Researcher: A tryptophan on a helix near the target's C-terminus stands out at this site. The target is the cytotoxic translational repressor of a toxin-antitoxin stability system from a Chloroflexota bacterium, possibly one domain of it, and the binder is a nanobody, numbered sequentially along its chain.

Target: MKTPAWSEVEAFCRIDGWVEVDEGRSVDHRYYRLVLDDGAVLETRVSHSGKKTMSPGRWKAILRDQLRVSDSDFWACLRNKKPVERPSTPPDESETEQVPAWAAVVLSTRLKMSPAQIAALGRDQAIQLAREAWSKPPG

Starting design: EVQLVESGGGVVQPGGSLRLSCVASRILSRIAAMAWYRQTPGNQRDWLATIFSDGTTYYADSVKGRFTVSRDNAKNTVYLQMNSLRPEDTALYYCRDNNYGYWGQGTLVTVSS

Here is the predicted structure of the unmutated complex.
């Protein structure tokens, strides 16, 4: 198993959209935090010794416990300079009565509906009307 | 806590340009990373670009060379300059505060002939 240098882990964190946080605990490490769409917070530590690598066992643990990405996704992120697509915790959308944000934007923009008019629609009616408006763009 | 408001969406011809704005309700200089995404109905949001407070930027290959992200901390605003627009760029565009995971409401860009 190829293991990254710490500088490569840091590059991954920046590309994947992690932000550096000041933990105040260590001069030997930088700390990175990622907030996922479901609100979960991931944290990882990156050694200041950027050219050093780590053991395969430590790398597997970091992937599993901290970064929560596969080895292949980690390297693909570096190659493609694109954040990893992580599975989100599915919202219980079948139980919500709320109009999705995308639908509200389409209805207000293309059909010029007010917030009150959109709120008067049921969720399913708003989605259907927004899809129809999307498929028939203005002139 | 943090509100993000996108603006600048509209209808434009292929080959045209638009500039989107994302105004943050809190001091932008304390937000280390802001990102732009877009979405079409029925699909997940697609990442487009990230800008860090130190000025570092990253772009998706599909927009590299055509889109430019920038930030103006004095105005608490992040911009997305979109040039050489194509019909496939038609989408809802969102900004995101990567520090706290907050999203804006979105602004609609339509590219049609």
């Amino acid at each position: 198993m190829k293991t990254p240098a710490w500088s490569e882990v840091e590059a991954f964190c920046r590309i994947d959209g992690w932000v550096e946080v000041d933990e105040g605990r260590s001069v030997d490490h930088r700390y990175y935090r990622l907030v996922l769409d479901d609100g979960a917070v991931l944290e990882t530590r990156v050694s200041h010794s950027g050219k050093k690598t780590m053991s395969p066992g430590r790398w597997k643990a970091i992937l599993r416990d901290q970064l929560r990405v596969s080895d292949s996704d980690f390297w693909a992120c570096l190659r493609n300079k694109k954040p990893v697509e992580r599975p989100s915790t599915p919202p219980d959308e079948s139980e919500t009565e709320q109009v999705p944000a995308w639908a509200a934007v389409v209805l207000s923009t293309r059909l010029k509906m007010s917030p009150a008019q959109i709120a008067a629609l049921g969720r399913d009616q708003a989605i259907q009307l927004a899809r129809e408006a999307w498929s028939k763009p203005p002139g | 806590e943090v509100q993000l408001v996108e603006s600048g969406g509209g209808v434009v011809q292929p080959g045209g340009s638009l500039r989107l704005s994302c105004v943050a309700s809190r001091i932008l200089s304390r937000i280390a990373a802001m990102a732009w995404y877009r979405q079409t109905p029925g699909n997940q949001r697609d990442w487009l670009a990230t800008i860090f407070s130190d000025g570092t930027t990253y772009y998706a290959d599909s927009v590299k060379g055509r889109f430019t992200v920038s930030r103006d901390n004095a105005k608490n605003t992040v911009y997305l300059q979109m040039n050489s627009l194509r019909p496939e760029d038609t989408a809802l565009y969102y900004c995101r505060d990567n520090n706290y995971g907050y999203w804006g409401q979105g602004t609609l860009v339509t590219v049609s002939s």

How do they meet?

Modeller: That tryptophan, W134, lies against the nanobody's framework. The CDR loops reach another patch, around the target's R14, I15, V19 and D37. All structures and binding changes here are computed, with a model's view of each interface standing in for measurement.

Researcher: The first round is F52L/N99Q. F52 in CDR2 rests against the target's R14, and N99 in CDR3 against its V19. Is this variant predicted to out-bind the starting design?

Modeller: No, it falls far short, and the model finds no reliable binding arrangement. Losing the ring or lengthening the amide could each spoil the fit.

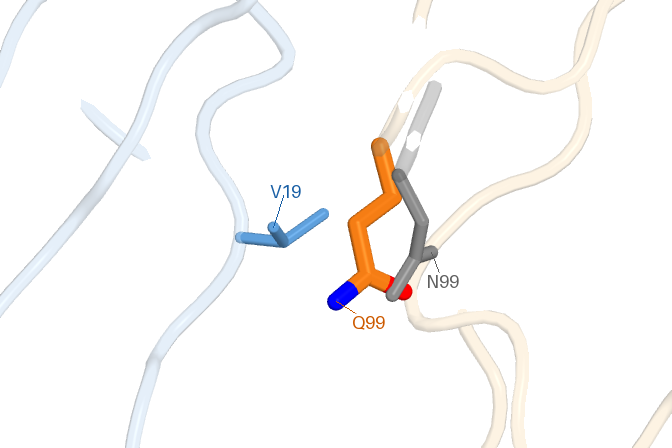
N99Q laid onto the earlier pose beside V19, with the old side chain gray, the new one orange and target residues blue. Here and below, any dashes link polar atoms that lie close in one sampled model; the text follows the consensus of the predictions, so the two can differ.

Researcher: T56 in CDR2 hydrogen-bonds to the target's R14. Does T56L improve predicted binding, or is it a liability?

Modeller: It's a liability. Leucine only grazes R14 and has no hydroxyl, so the lost hydrogen bond may be the cost in this setting.

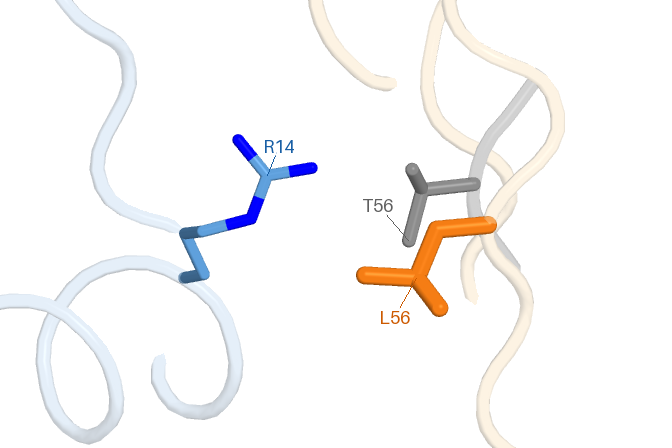
T56L beside the target's R14.

Researcher: N99T/Y100R changes CDR3, where N99 meets the target's V19 and Y100 brushes its V35. Your verdict: tighter, looser or the same predicted binding?

Modeller: Much looser, with no dependable placement on the target. A branched side chain and a new positive charge arrive together, so either could be responsible.

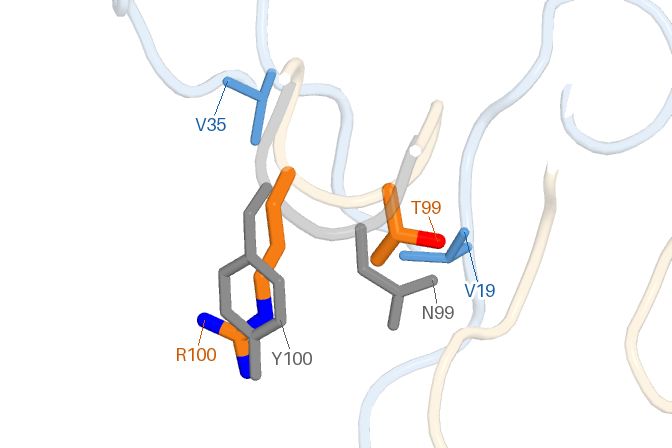
N99T/Y100R laid onto the earlier pose, with the target's V19 and V35.

Researcher: Take A33T/N98R. The binder's A33 in CDR1 lightly touches the target's V19, and N98 in CDR3 skims G17 and V19. Can it beat the starting design in the prediction?

Modeller: No, it trails badly, and its docking is uncertain. Both side chains grow, which may crowd that target loop.

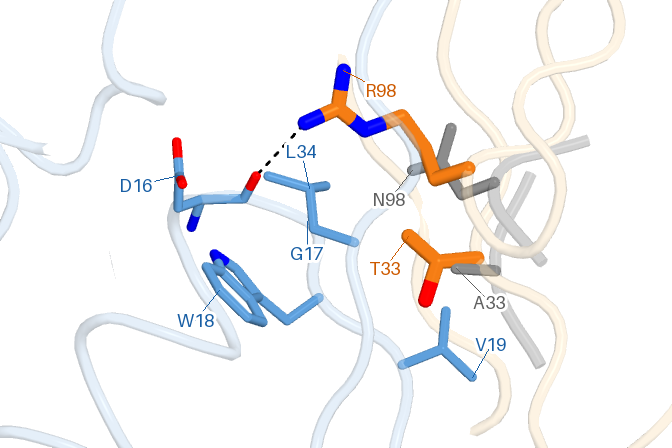
A33T/N98R near the target's G17, W18 and V19.

Researcher: Y58 in CDR2 leans on the target's I15. Is Y58N expected to help or hurt?

Modeller: It hurts greatly, leaving no convincing complex. A small polar amide probably cannot cover the hydrophobic isoleucine as a ring does.

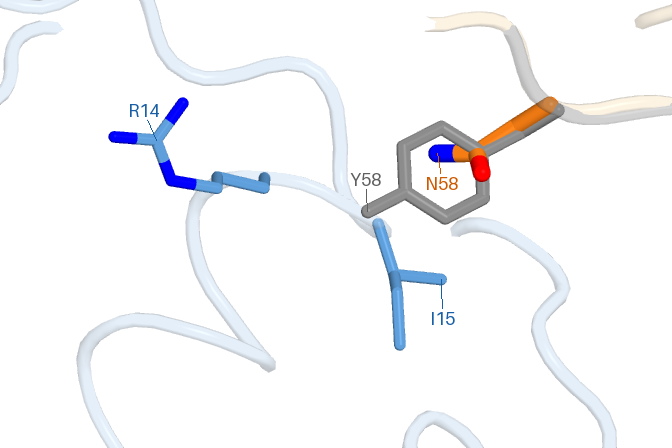
Y58N with the target's R14 and I15.

Researcher: What about N99T alone, at the residue lying against the target's V19? Is modelled binding tighter, looser or unchanged?

Modeller: Far looser, again without a trustworthy pose. This mutation is enough to account for the N99T/Y100R result. Threonine branches close to the backbone, which may not suit this part of CDR3.

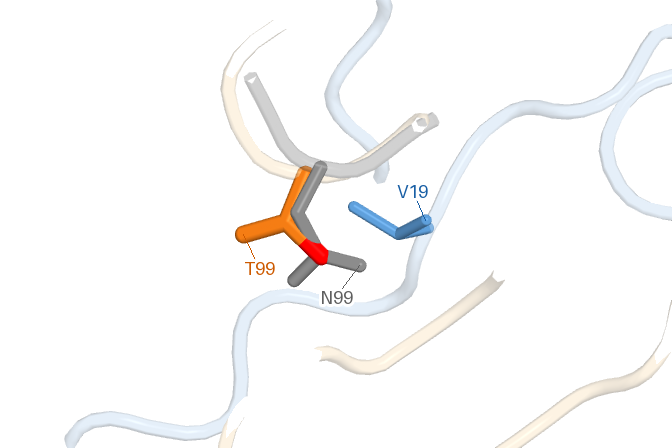
N99T beside the target's V19.

Researcher: In F52Y/T56L, both original residues contact the target's R14, F52 through packing and T56 through a hydrogen bond. Is the pair predicted to out-bind the starting design?

Modeller: Yes, and it becomes the best design so far. Y52 keeps the packing and adds hydrogen bonds to the target's backbone at R14 and W18, while N98 gains one to the backbone of G17. L56 still only grazes R14. Since T56L alone does harm, tyrosine's hydroxyl is the likely source of the gain.

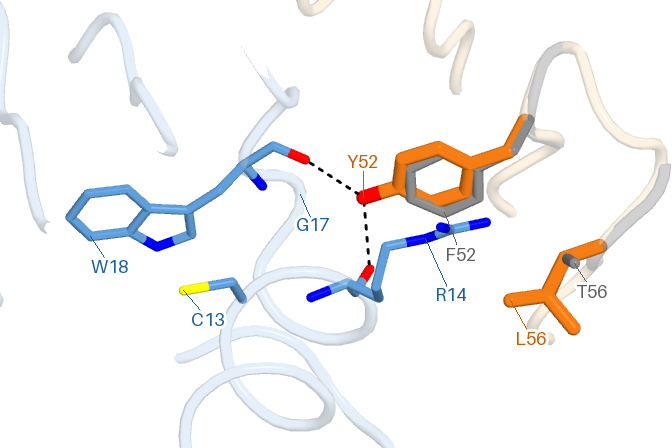
F52Y/T56L with the target's C13, R14, G17 and W18.

Researcher: On that design, consider L56F/R96S. L56 brushes the target's R14, while R96 in CDR3 forms a salt bridge with D37 and a hydrogen bond to the backbone of V35. Improvement or liability in the model?

Modeller: A severe liability, and the binder has no settled position. Serine lacks arginine's reach and charge, a plausible cause, though the bulkier F56 may contribute.

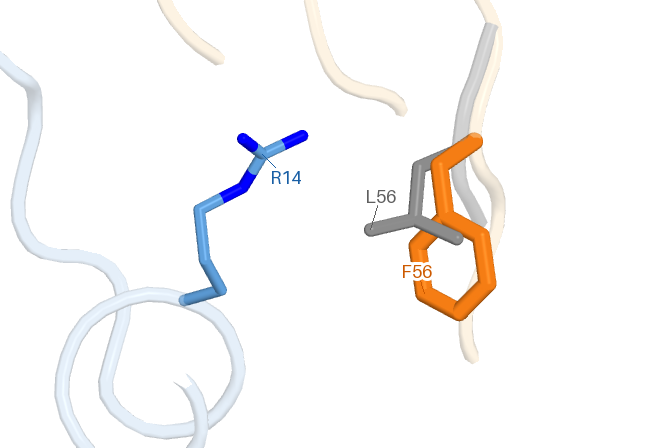
L56F laid onto the earlier pose beside the target's R14.

Researcher: Y100 makes only glancing contact with the target's V35. What is the predicted verdict on Y100R by itself?

Modeller: Looser than the best design so far. Arginine touches V35 just as lightly, so the contacts don't explain the drop.

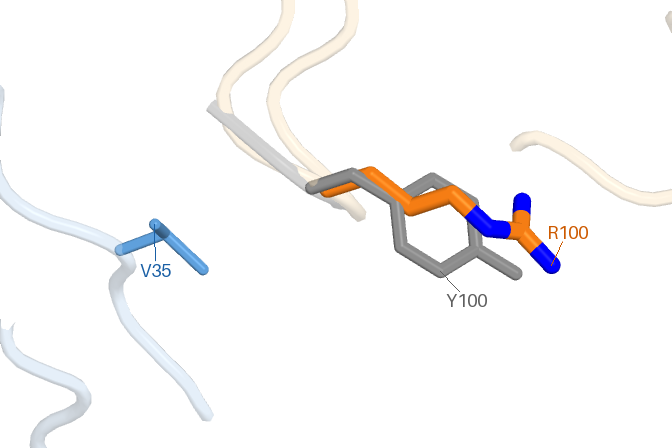
Y100R near the target's V35.

Researcher: In A33P/N98E, the binder's A33 skims the target's V19, and N98 now hydrogen-bonds to the backbone of G17. Is this expected to surpass the best design so far?

Modeller: No, it falls well short, with no credible pose. Proline could distort CDR1, and glutamate's side chain cannot donate a hydrogen bond as asparagine's can. This round doesn't separate the two.

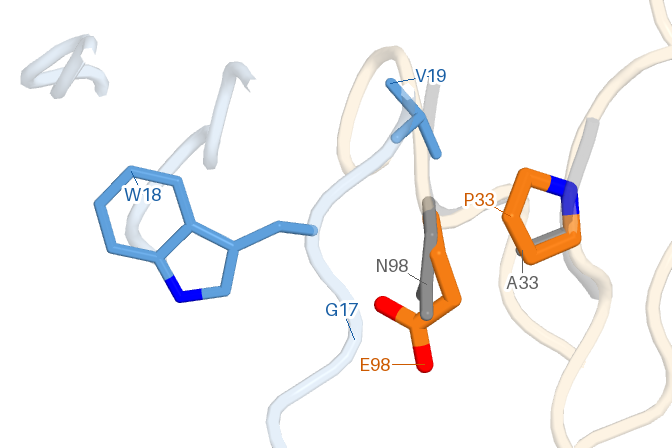
A33P/N98E laid onto the earlier pose, with the target's G17, W18 and V19.

Researcher: N99 sits against the target's V19, and its backbone hydrogen-bonds to the target's R33. Does N99D help or harm computed binding?

Modeller: It helps, and joins F52Y/T56L in the best design so far. D99 keeps the backbone bond but loses the V19 packing, while the binder's framework W103 gains packing and a hydrogen bond with the target's D37. Aspartate has nearly asparagine's shape, so it may preserve the loop, and its charge may suit the nearby R33, although no salt bridge appears.

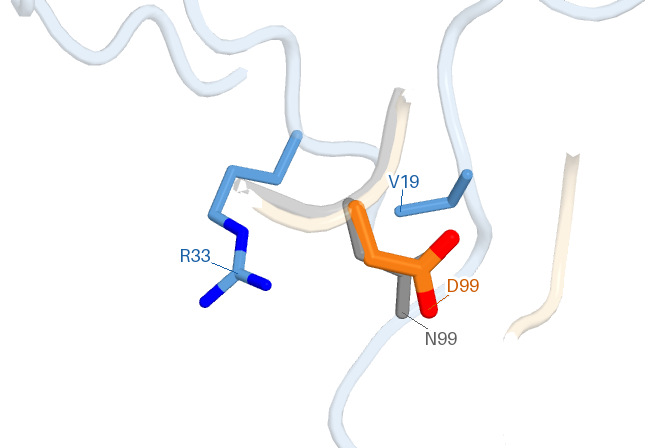
N99D with the target's V19 and R33.

Researcher: Y58 now lies against both R14 and I15 of the target. With Y58I, is predicted binding tighter, looser or the same?

Modeller: Much looser. Isoleucine holds on to I15 but loses R14. Taken with Y58N, this suggests that the position needs a broad ring, and that hydrophobicity alone is insufficient.

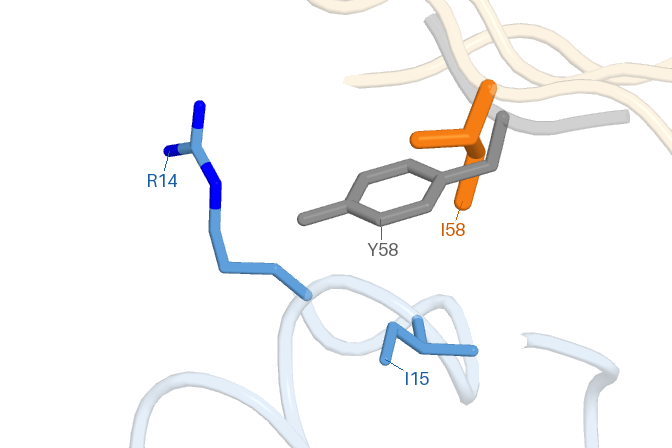
Y58I with the target's R14 and I15.

Researcher: Next is R96K/D99P. R96 engages the target's D37 and V35 backbone, and D99's backbone bonds to the target's R33. Can this outdo the best design so far in the model?

Modeller: No, it does far worse, and no reliable complex emerges. Lysine keeps the charge but lacks arginine's forked hydrogen-bonding group, while proline restricts the backbone and removes its NH. Either could be the cause.

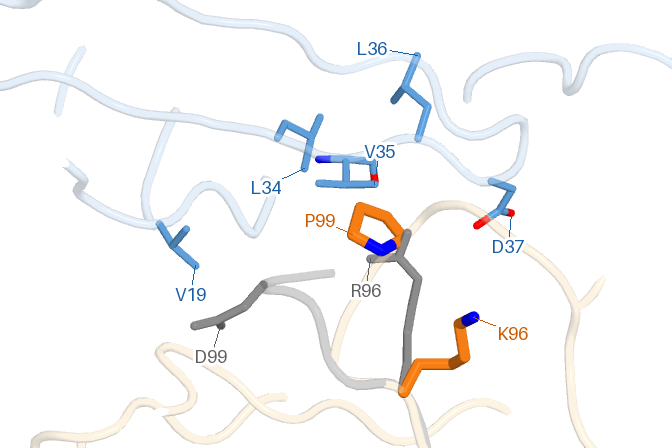
R96K/D99P laid onto the earlier pose, with the target's V19, V35 and D37.

Researcher: Y52M/Y59F replaces two CDR2 tyrosines. Y52 rests on the target's R14 and bonds to the backbone of R14 and W18, while Y59 brushes K81. Predicted benefit or liability?

Modeller: A major liability, with the binder's placement in doubt. Methionine offers neither ring nor hydroxyl, making it the likelier cause, though Y59F isn't cleared.

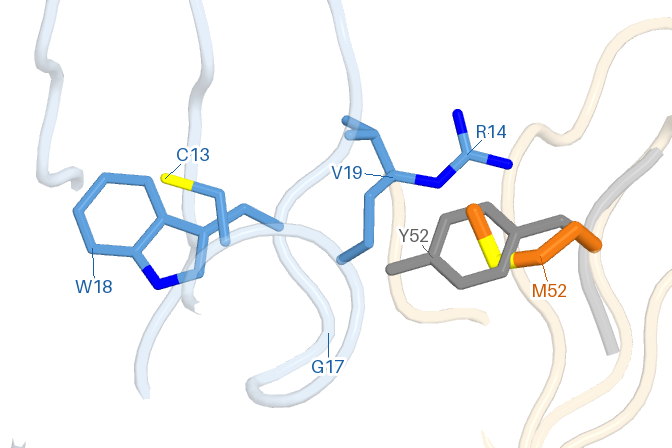
Y52M laid onto the earlier pose, with the target's R14, G17 and W18.

Researcher: L56A/Y100R changes two residues at the margins, L56 grazing the target's R14 and Y100 its V35. Tighter, looser or the same, by prediction?

Modeller: Tighter, so both mutations enter the best design so far. The new side chains remain marginal, and the contacts offer no explanation. Y100R is harmful in its solo round, so trimming position 56 may be what helps. But D99 now neighbours R100 and could change its effect, so neither mutation can take the credit.

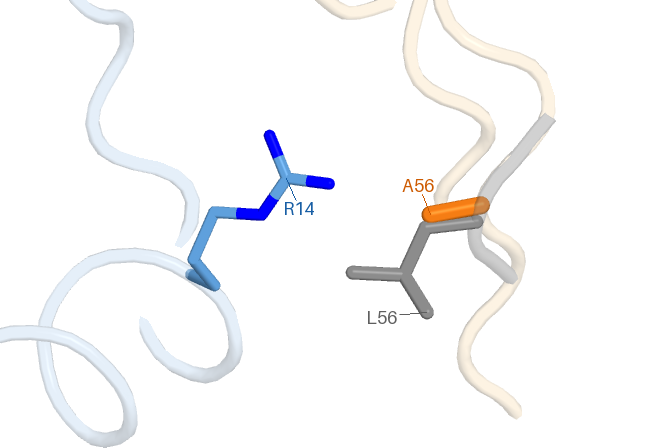
L56A beside the target's R14.

Researcher: In Y52K/N98F, Y52 gives way at the target's R14 and W18, and N98 at its hydrogen bond to the G17 backbone. Is the variant expected to bind more strongly than the best design so far?

Modeller: No, far more weakly, with no believable docking. Lysine would put a positive charge beside R14, and phenylalanine's side chain cannot hydrogen-bond. Both may matter.

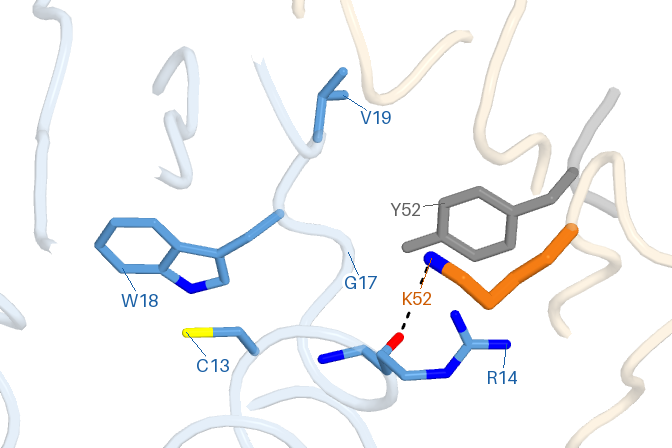
Y52K with the target's R14, G17 and W18.

Researcher: Consider N98Y/R100N, where N98 bonds to the target's G17 backbone and R100 skims V35. Does it improve predicted binding or set it back?

Modeller: It sets it back. Y98 lies against G17 without the hydrogen bond, and N100 stays in slight contact with V35. The lost bond is a reasonable suspect, but the change at 100 could contribute.

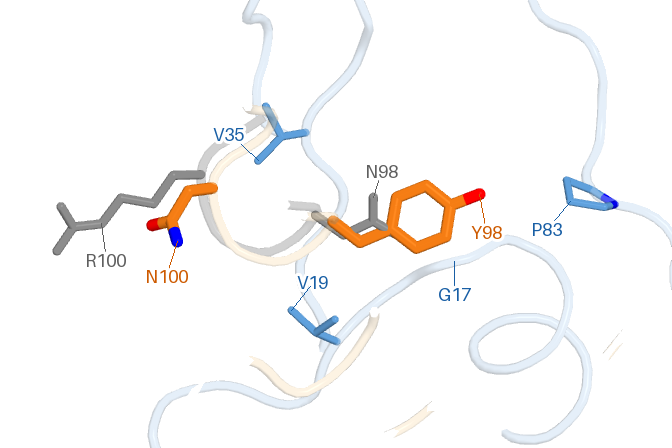
N98Y/R100N with the target's G17, V19, V35 and P83.

Researcher: Which design is best overall?

Modeller: The one carrying F52Y/T56A/N99D/Y100R relative to the start. It is predicted to bind far better than the starting design, with a confidently modelled interface in which D99 again meets the target's V19.

Final design: EVQLVESGGGVVQPGGSLRLSCVASRILSRIAAMAWYRQTPGNQRDWLATIYSDGATYYADSVKGRFTVSRDNAKNTVYLQMNSLRPEDTALYYCRDNDRGYWGQGTLVTVSS

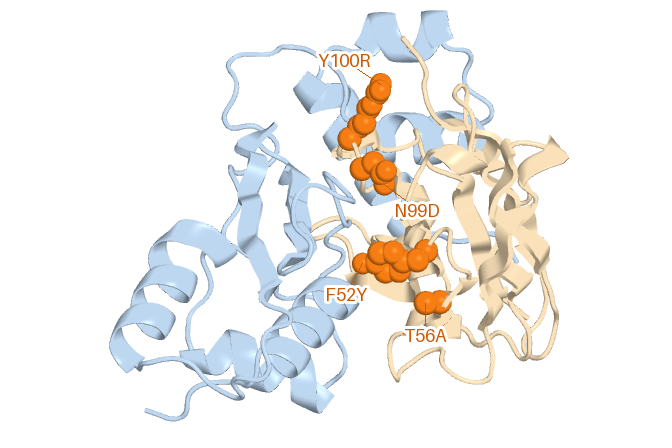
The final complex, with the target pale blue, the binder pale orange and side chains that differ from the start as orange spheres.

Researcher: So what does this target want from a binder?

Modeller: In CDR2, the predictions favor rings around the target's R14 and I15: tyrosine at 52, where the hydroxyl can reach the target's backbone, and tyrosine at 58. The binder's D54, never varied, supplies a salt bridge to R14. In CDR3 they favor R96 facing the target's D37, N98 bonding to the G17 backbone, and a compact aspartate at 99. Alanine at 56 and arginine at 100 do well together, but their contacts are slight and their separate roles unclear.

The framework also carries much of the modelled interface, although no round changes it. The binder's T40, P41, T90, L92 and L108 cover the target's W134 and nearby helical surface, W47 meets K82 and P83, and W103 meets D37. The binder's T110 and S112 hydrogen-bond to the target's R110 and P138 backbone, respectively. The binder's D46 sits near the target's E85, a possible repulsion that remains untested.

The predictions argue against losing the ring at 58 or placing threonine at 99. Less directly, because these mutations come in pairs, they argue against non-aromatic residues at 52, replacing R96, longer side chains at 98, and proline at the binder's 33 or 99.